The target is the chemotaxis protein CheW from Chloroflexota.

Target sequence (residues cited without a prefix): MERQVVVFELANEQYGVDISTVEGIIKLQTITRMPQAPAYVEGVTNLRGNVVPVIDLRTRFDLPKVEPTHDTRIVVAYMDHSKVGMVVDAVSQVLVVPEDAIEPPPPMVTTINSAFITGIAKLQNQLVILLDLGEVLSIQERKELQAIA

Starting antibody Fv (heavy chain H: and light chain L:, each numbered sequentially): VH: DVQLQESGPSLVKPSQTLSLTCSVTGDDVESFPASWIRKFPGNRLEYMGYVFPEDDTLYNPSLKSRISITRDTSKNQYYLDLNSVTTEDTATYYCANYMLTYWGQGTLVTVSA VL: DIVLTQSPATLSVTPGNSVSLSCRASQSVSKKLHWYQQKSHESPRLLIKFADQLESGIPSRFSGSGSGTDFTLSINSVETEDFGMYFCQQLLSSPRTFGGGTKLEIK

All structures and binding effects described here are computed predictions, and none has been measured.

The first variant combines H:S31R and H:M99L. In the starting design, our initial template, H:S31 in CDR-H1 shares a backbone hydrogen bond with the target's I25 and rests against I26, while H:M99 in CDR-H3 contacts V22, E23 and Y78. At a best estimate, does the pair strengthen, weaken or preserve binding?

It weakens binding greatly, by this estimate, and is dropped. No reliable bound structure emerges, so there are no new contacts to explain the loss, and neither mutation can be singled out.

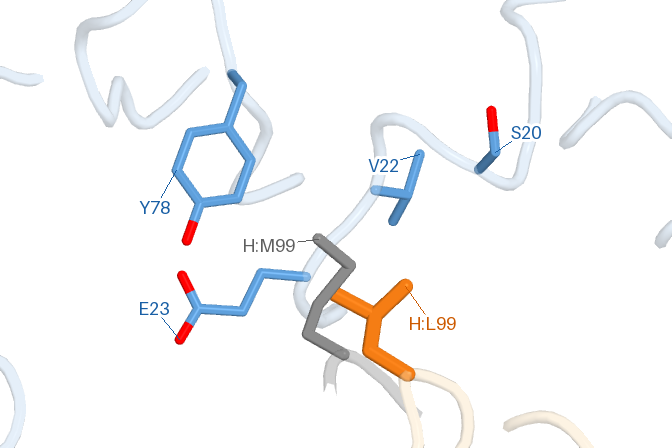
H:M99L is shown with the old side chain in gray, the new one in orange, and target residues S20, V22, E23 and Y78 in blue. Only one of the repeated predictions is pictured each time, with dashes for its possible hydrogen bonds; the description keeps to bonds found in a majority of the models.

H:D56 in CDR-H2 lies against V94 and hydrogen bonds to its backbone. What is the predicted consequence of H:D56N?

Improvement, and this variant becomes the template. Asparagine keeps both interactions and also touches Q93, although the H:S31 bond to I25 and the H:F32 contact with R48 disappear. A neutral amide may be easier than a charge to settle against this target strand, but the mixed contact changes leave the reason uncertain.

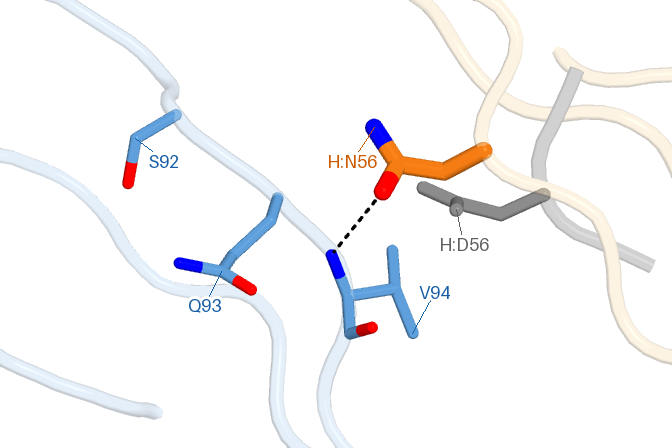
H:D56N is shown beside target residues S92, Q93 and V94.

H:Y50 in CDR-H2 hydrogen bonds to Q4 and leans on I19. Is there any reason to worry about what H:Y50F does to binding?

No, the prediction leaves binding about the same, and the template keeps tyrosine. Phenylalanine loses the hydrogen bond but still meets I19, which suggests that the ring matters more than its hydroxyl.

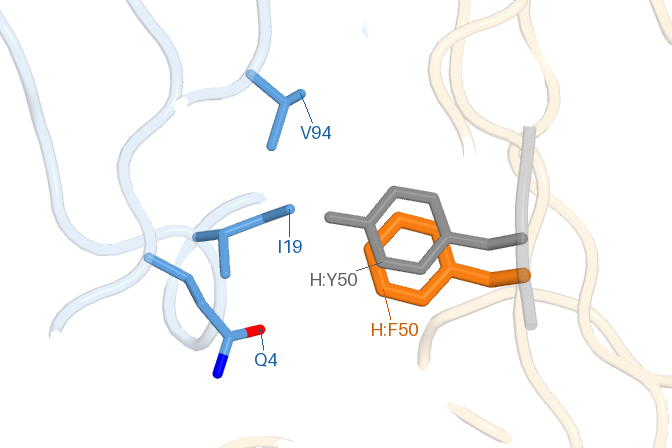
H:Y50F is shown with target residues Q4, I19 and V94.

H:D27 in CDR-H1 sits against R48 in a salt bridge, and L:K32 in CDR-L1 has a salt bridge to D18 and a hydrogen bond to S20. Is a variant with H:D27S and L:K32Y a weaker or stronger partner for the target?

Weaker, as modelled, so neither mutation is kept. The serine only grazes R48, the tyrosine contacts S20 and T21, and the backbone of L:L91 gains a hydrogen bond to S20. Losing one or both salt bridges may be the cause, though this pair cannot show which.

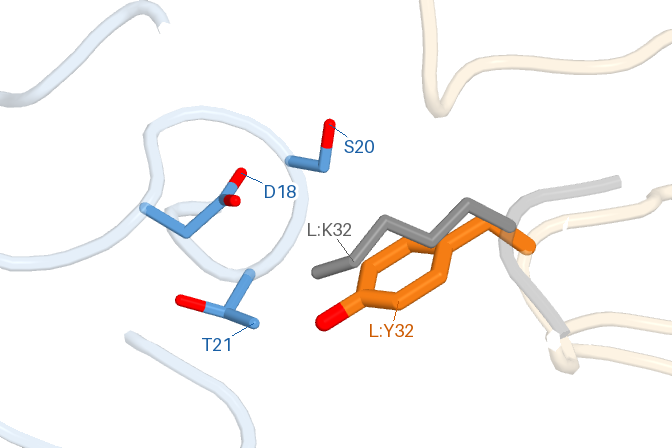
L:K32Y is shown near target residues D18, S20 and T21.

H:E30 in CDR-H1 makes only glancing contact with I25 and K27 in the template. Does H:E30V gain or lose affinity?

It loses predicted affinity and is set aside. Valine finds no lasting contact with the target. Such faint contacts explain little, but the glutamate forms a salt bridge with K27 in the starting design, so its negative charge may help even when loosely paired.

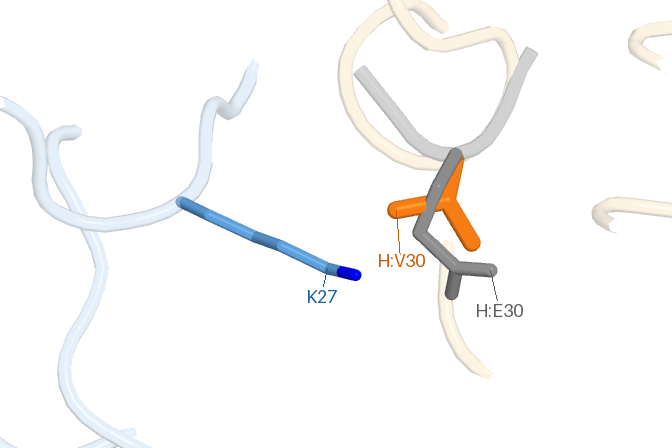
H:E30V is shown with target residue K27.

H:D27N replaces the aspartate that pairs with R48 by a neutral amide of similar size. Is binding estimated to strengthen, weaken or hold?

It holds, by this estimate, and the template is unchanged. Asparagine stays against R48 and hydrogen bonds to it. Elsewhere, H:S31 regains its bond to I25 and H:F32 reaches G24 and I26, while H:E54 loses a salt bridge to R73 and L:Q53 a hydrogen bond to the target's H81. A close polar partner may be enough for R48, even without a charge.

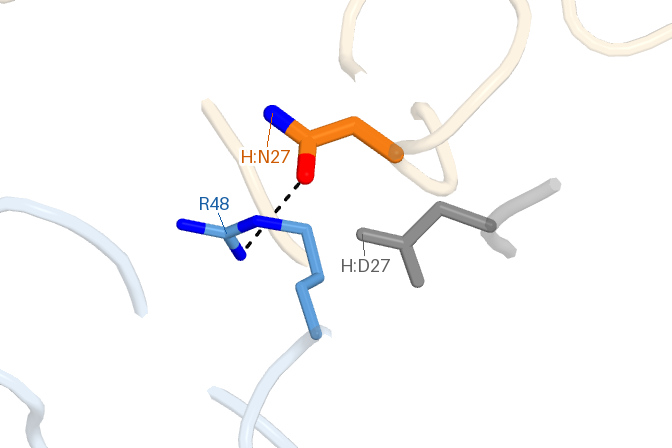
H:D27N is shown next to target residue R48.

H:L58 in CDR-H2 touches Q4, and L:F50 in CDR-L2 lies against S20 and Y78. What verdict describes the predicted effect of H:L58I together with L:F50Y?

Decline, so the template stands. Isoleucine contacts V94 instead of Q4, while tyrosine keeps Y78 and hydrogen bonds to the S20 backbone. H:S31 also loses touch with I26, and H:P53 with I25. The lost packing may outweigh the new bond, but the two mutations cannot be judged separately.

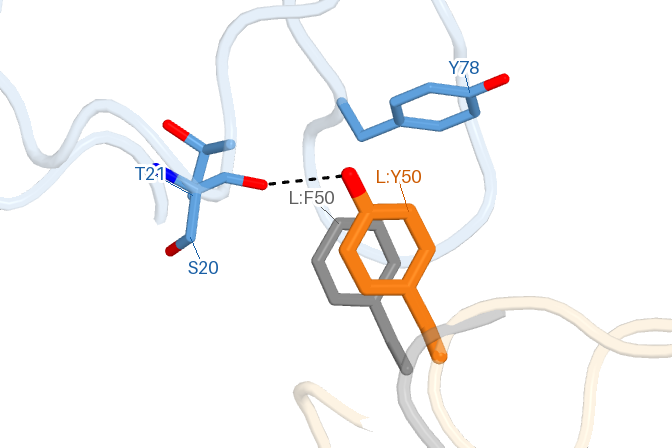
L:F50Y is shown among target residues S20, T21 and Y78.

H:Y98 in CDR-H3 rests on I19. Should H:Y98H raise any concern for binding?

No, it is expected to enhance binding, and it joins H:D56N in the template. Histidine keeps the I19 contact and adds a hydrogen bond to that residue's backbone. H:S31 recovers its backbone bond with I25 and H:F32 gains G24 and I26, though the salt bridge from H:E54 to R73 goes. The smaller ring probably places a polar nitrogen where the target backbone can use it, and may let CDR-H1 sit closer.

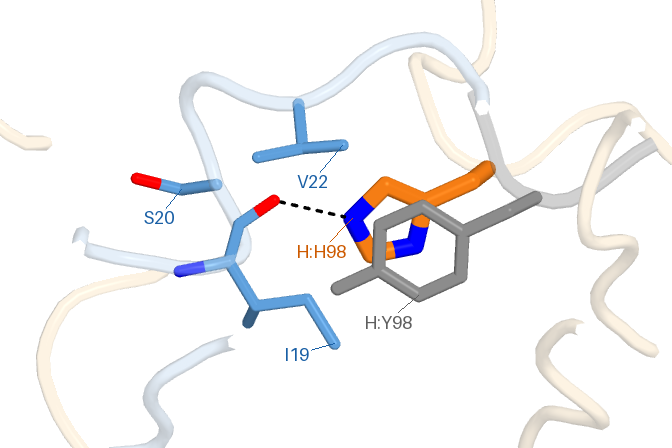
H:Y98H is shown with target residues I19, S20 and V22.

H:F32 in CDR-H1 now touches E23, G24, I26, L47 and R48. Does H:F32K make a weaker or stronger partner?

Far weaker, it appears from the prediction, and phenylalanine stays. Lysine contacts only E23, with which it forms a salt bridge. H:E54 regains its bridge to R73, and L:S93 hydrogen bonds to the E2 backbone. These polar gains seem unable to replace a broad aromatic ring covering the nonpolar surface around I26 and L47.

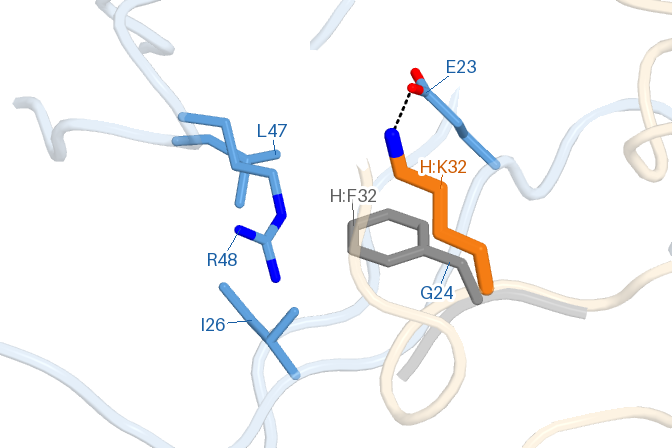
H:F32K is shown among target residues E23, G24, I26, L47 and R48.

L:K32 still pairs with D18 and hydrogen bonds to S20. Does L:K32Y on its own gain or lose affinity relative to the template?

Neither; predicted affinity is conserved, and the mutation is not adopted. Tyrosine lies against D18 and S20. New hydrogen bonds link L:L91 and L:R96 to S20 and L:S94 to Q4, while H:N56 loses its bond to V94. This points toward H:D27S as the costly half of the earlier pair, although the template has changed since then.

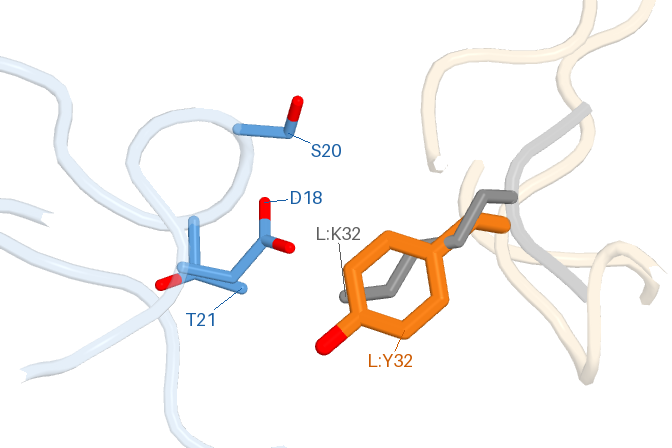
L:K32Y is shown beside target residues D18, S20 and T21.

L:K32L puts a nonpolar side chain in place of the same lysine and its bonds to D18 and S20. What is the best estimate: stronger, weaker or preserved binding?

Preserved, by this estimate, and the template keeps lysine. Leucine only brushes D18 and brings no compensating contacts. The salt bridge therefore seems to contribute little, as often happens when charges are equally well served by water.

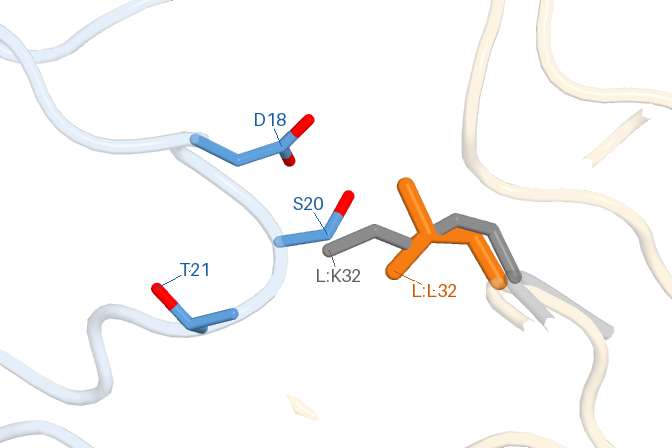
L:K32L is shown with target residues D18, S20 and T21.

H:P53 in CDR-H2 sits against I25. What effect on binding is predicted for H:P53V?

None, so proline remains. Valine contacts V91, Q93 and V94 instead, and H:M99 picks up V22. Meanwhile, H:E30 loses a salt bridge to K27, H:S31 its contact with I26, and H:F32 its contact with G24. Gains along one target strand may cancel losses along the other.

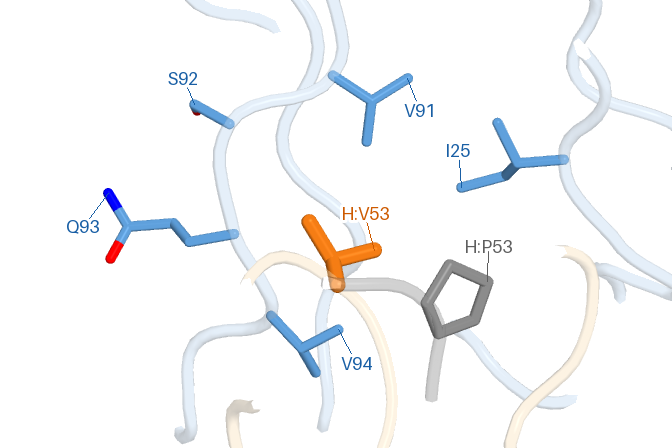
H:P53V is shown near target residues I25, V91, S92, Q93 and V94.

In CDR-H2, H:E54 scarcely reaches R73, and H:L58 contacts Q4. Need we worry about binding if H:E54T and H:L58Y are made together?

No, binding is predicted to improve, and both enter the template. Threonine settles against Q93, and tyrosine keeps the Q4 contact. H:Y50 now presses on Q4 too, and L:S93 touches M1 and hydrogen bonds to the E2 backbone, while H:F52 loses V22. A closer fit around Q93 and the target's N-terminus is a plausible reason, with the credit belonging to the pair.

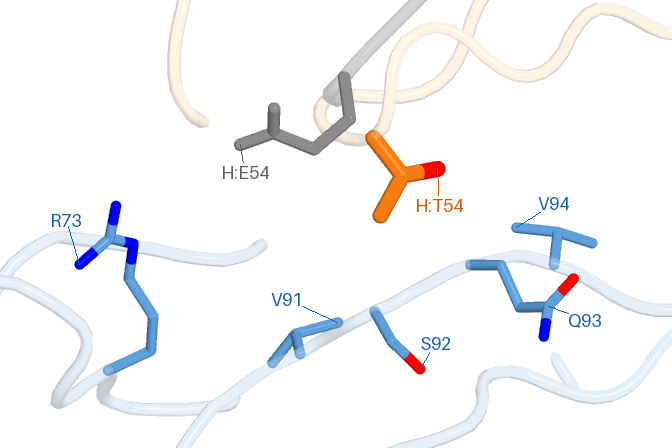
H:E54T is shown with target residues R73, V91, S92, Q93 and V94.

H:M99 contacts S20 and E23 in this template. Is the H:M99I variant a weaker or stronger partner?

Weaker, according to the prediction, so methionine is retained. Isoleucine touches E23 and Y78, but H:S31 loses a hydrogen bond to the I25 backbone, and H:F32 loses E23 and G24. A branched side chain may fit less easily than flexible methionine and unsettle CDR-H1. That would agree with the earlier variant containing H:M99L, although it also carries H:S31R.

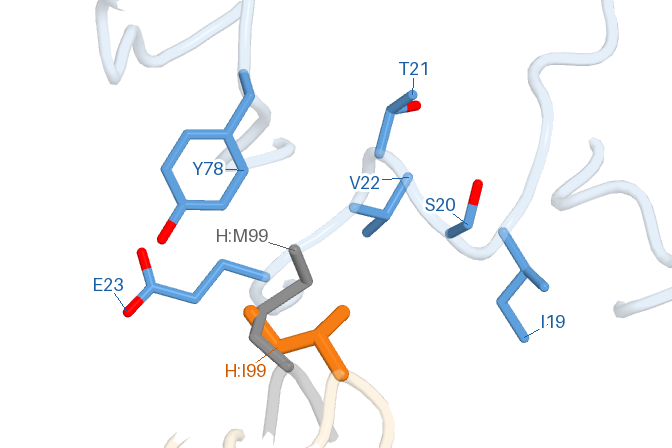
H:M99I is shown beside target residues I19 through E23 and Y78.

H:S31 makes two hydrogen bonds to the I25 backbone and touches I26, while H:N56 contacts Q93 and V94 and bonds to the V94 backbone. Does combining H:S31D with H:N56D gain or lose affinity?

Neither; computed affinity is about the same, and the template is kept. H:D31 retains the bond between backbones and the I26 contact, and H:D56 makes the same contacts as asparagine. H:F52 regains V22, while L:S93 and L:S94 lose their bonds to E2. The contacts do not explain why undoing H:D56N costs nothing here; H:S31D might compensate, or the altered CDR-H2 might tolerate aspartate better.

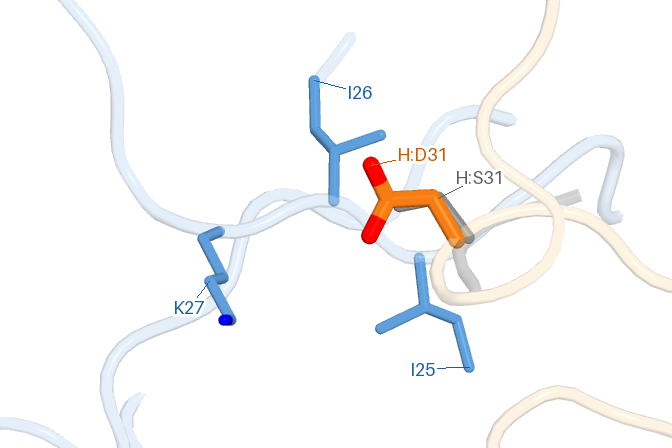
H:S31D is shown with target residues I25, I26 and K27.

The best design overall carries H:E54T, H:D56N, H:L58Y and H:Y98H. It is predicted to bind far better than the starting design, with a confidently modelled interface.

Its sequence is: VH: DVQLQESGPSLVKPSQTLSLTCSVTGDDVESFPASWIRKFPGNRLEYMGYVFPTDNTYYNPSLKSRISITRDTSKNQYYLDLNSVTTEDTATYYCANHMLTYWGQGTLVTVSA VL: DIVLTQSPATLSVTPGNSVSLSCRASQSVSKKLHWYQQKSHESPRLLIKFADQLESGIPSRFSGSGSGTDFTLSINSVETEDFGMYFCQQLLSSPRTFGGGTKLEIK

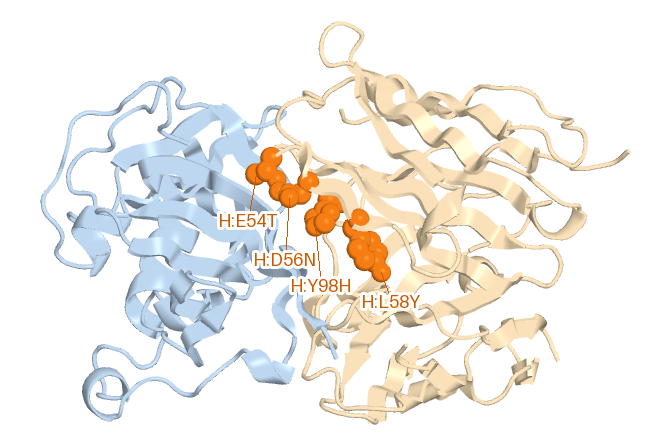
The final complex is shown with the target in pale blue, the binder in pale orange, and the side chains that differ from the start as orange spheres.

The predictions favor a binder that covers CheW's nonpolar patches with aromatic rings and hydrogen bonds to its backbone. H:F32 covers the surface around I26 and L47, and H:F52, never varied here, spans V6, I19, I25 and V94. Either tyrosine or phenylalanine serves at H:50. Backbone bonds run from H:S31 to I25, H:N56 to V94, H:H98 to I19, and L:S93 and L:S94 to E2.

Histidine is favored over tyrosine at H:98, flexible methionine at H:99, and threonine at H:54 together with tyrosine at H:58. Asparagine's advantage at H:56 may depend on its surroundings. H:27 appears to want aspartate or asparagine facing R48, and H:30 a glutamate near K27, whereas L:32 accepts charged, aromatic and aliphatic side chains alike. The predictions argue against branching at H:99, valine at H:30, the pairing of H:L58I with L:F50Y, and especially trading the aromatic packing of H:F32 for a salt bridge.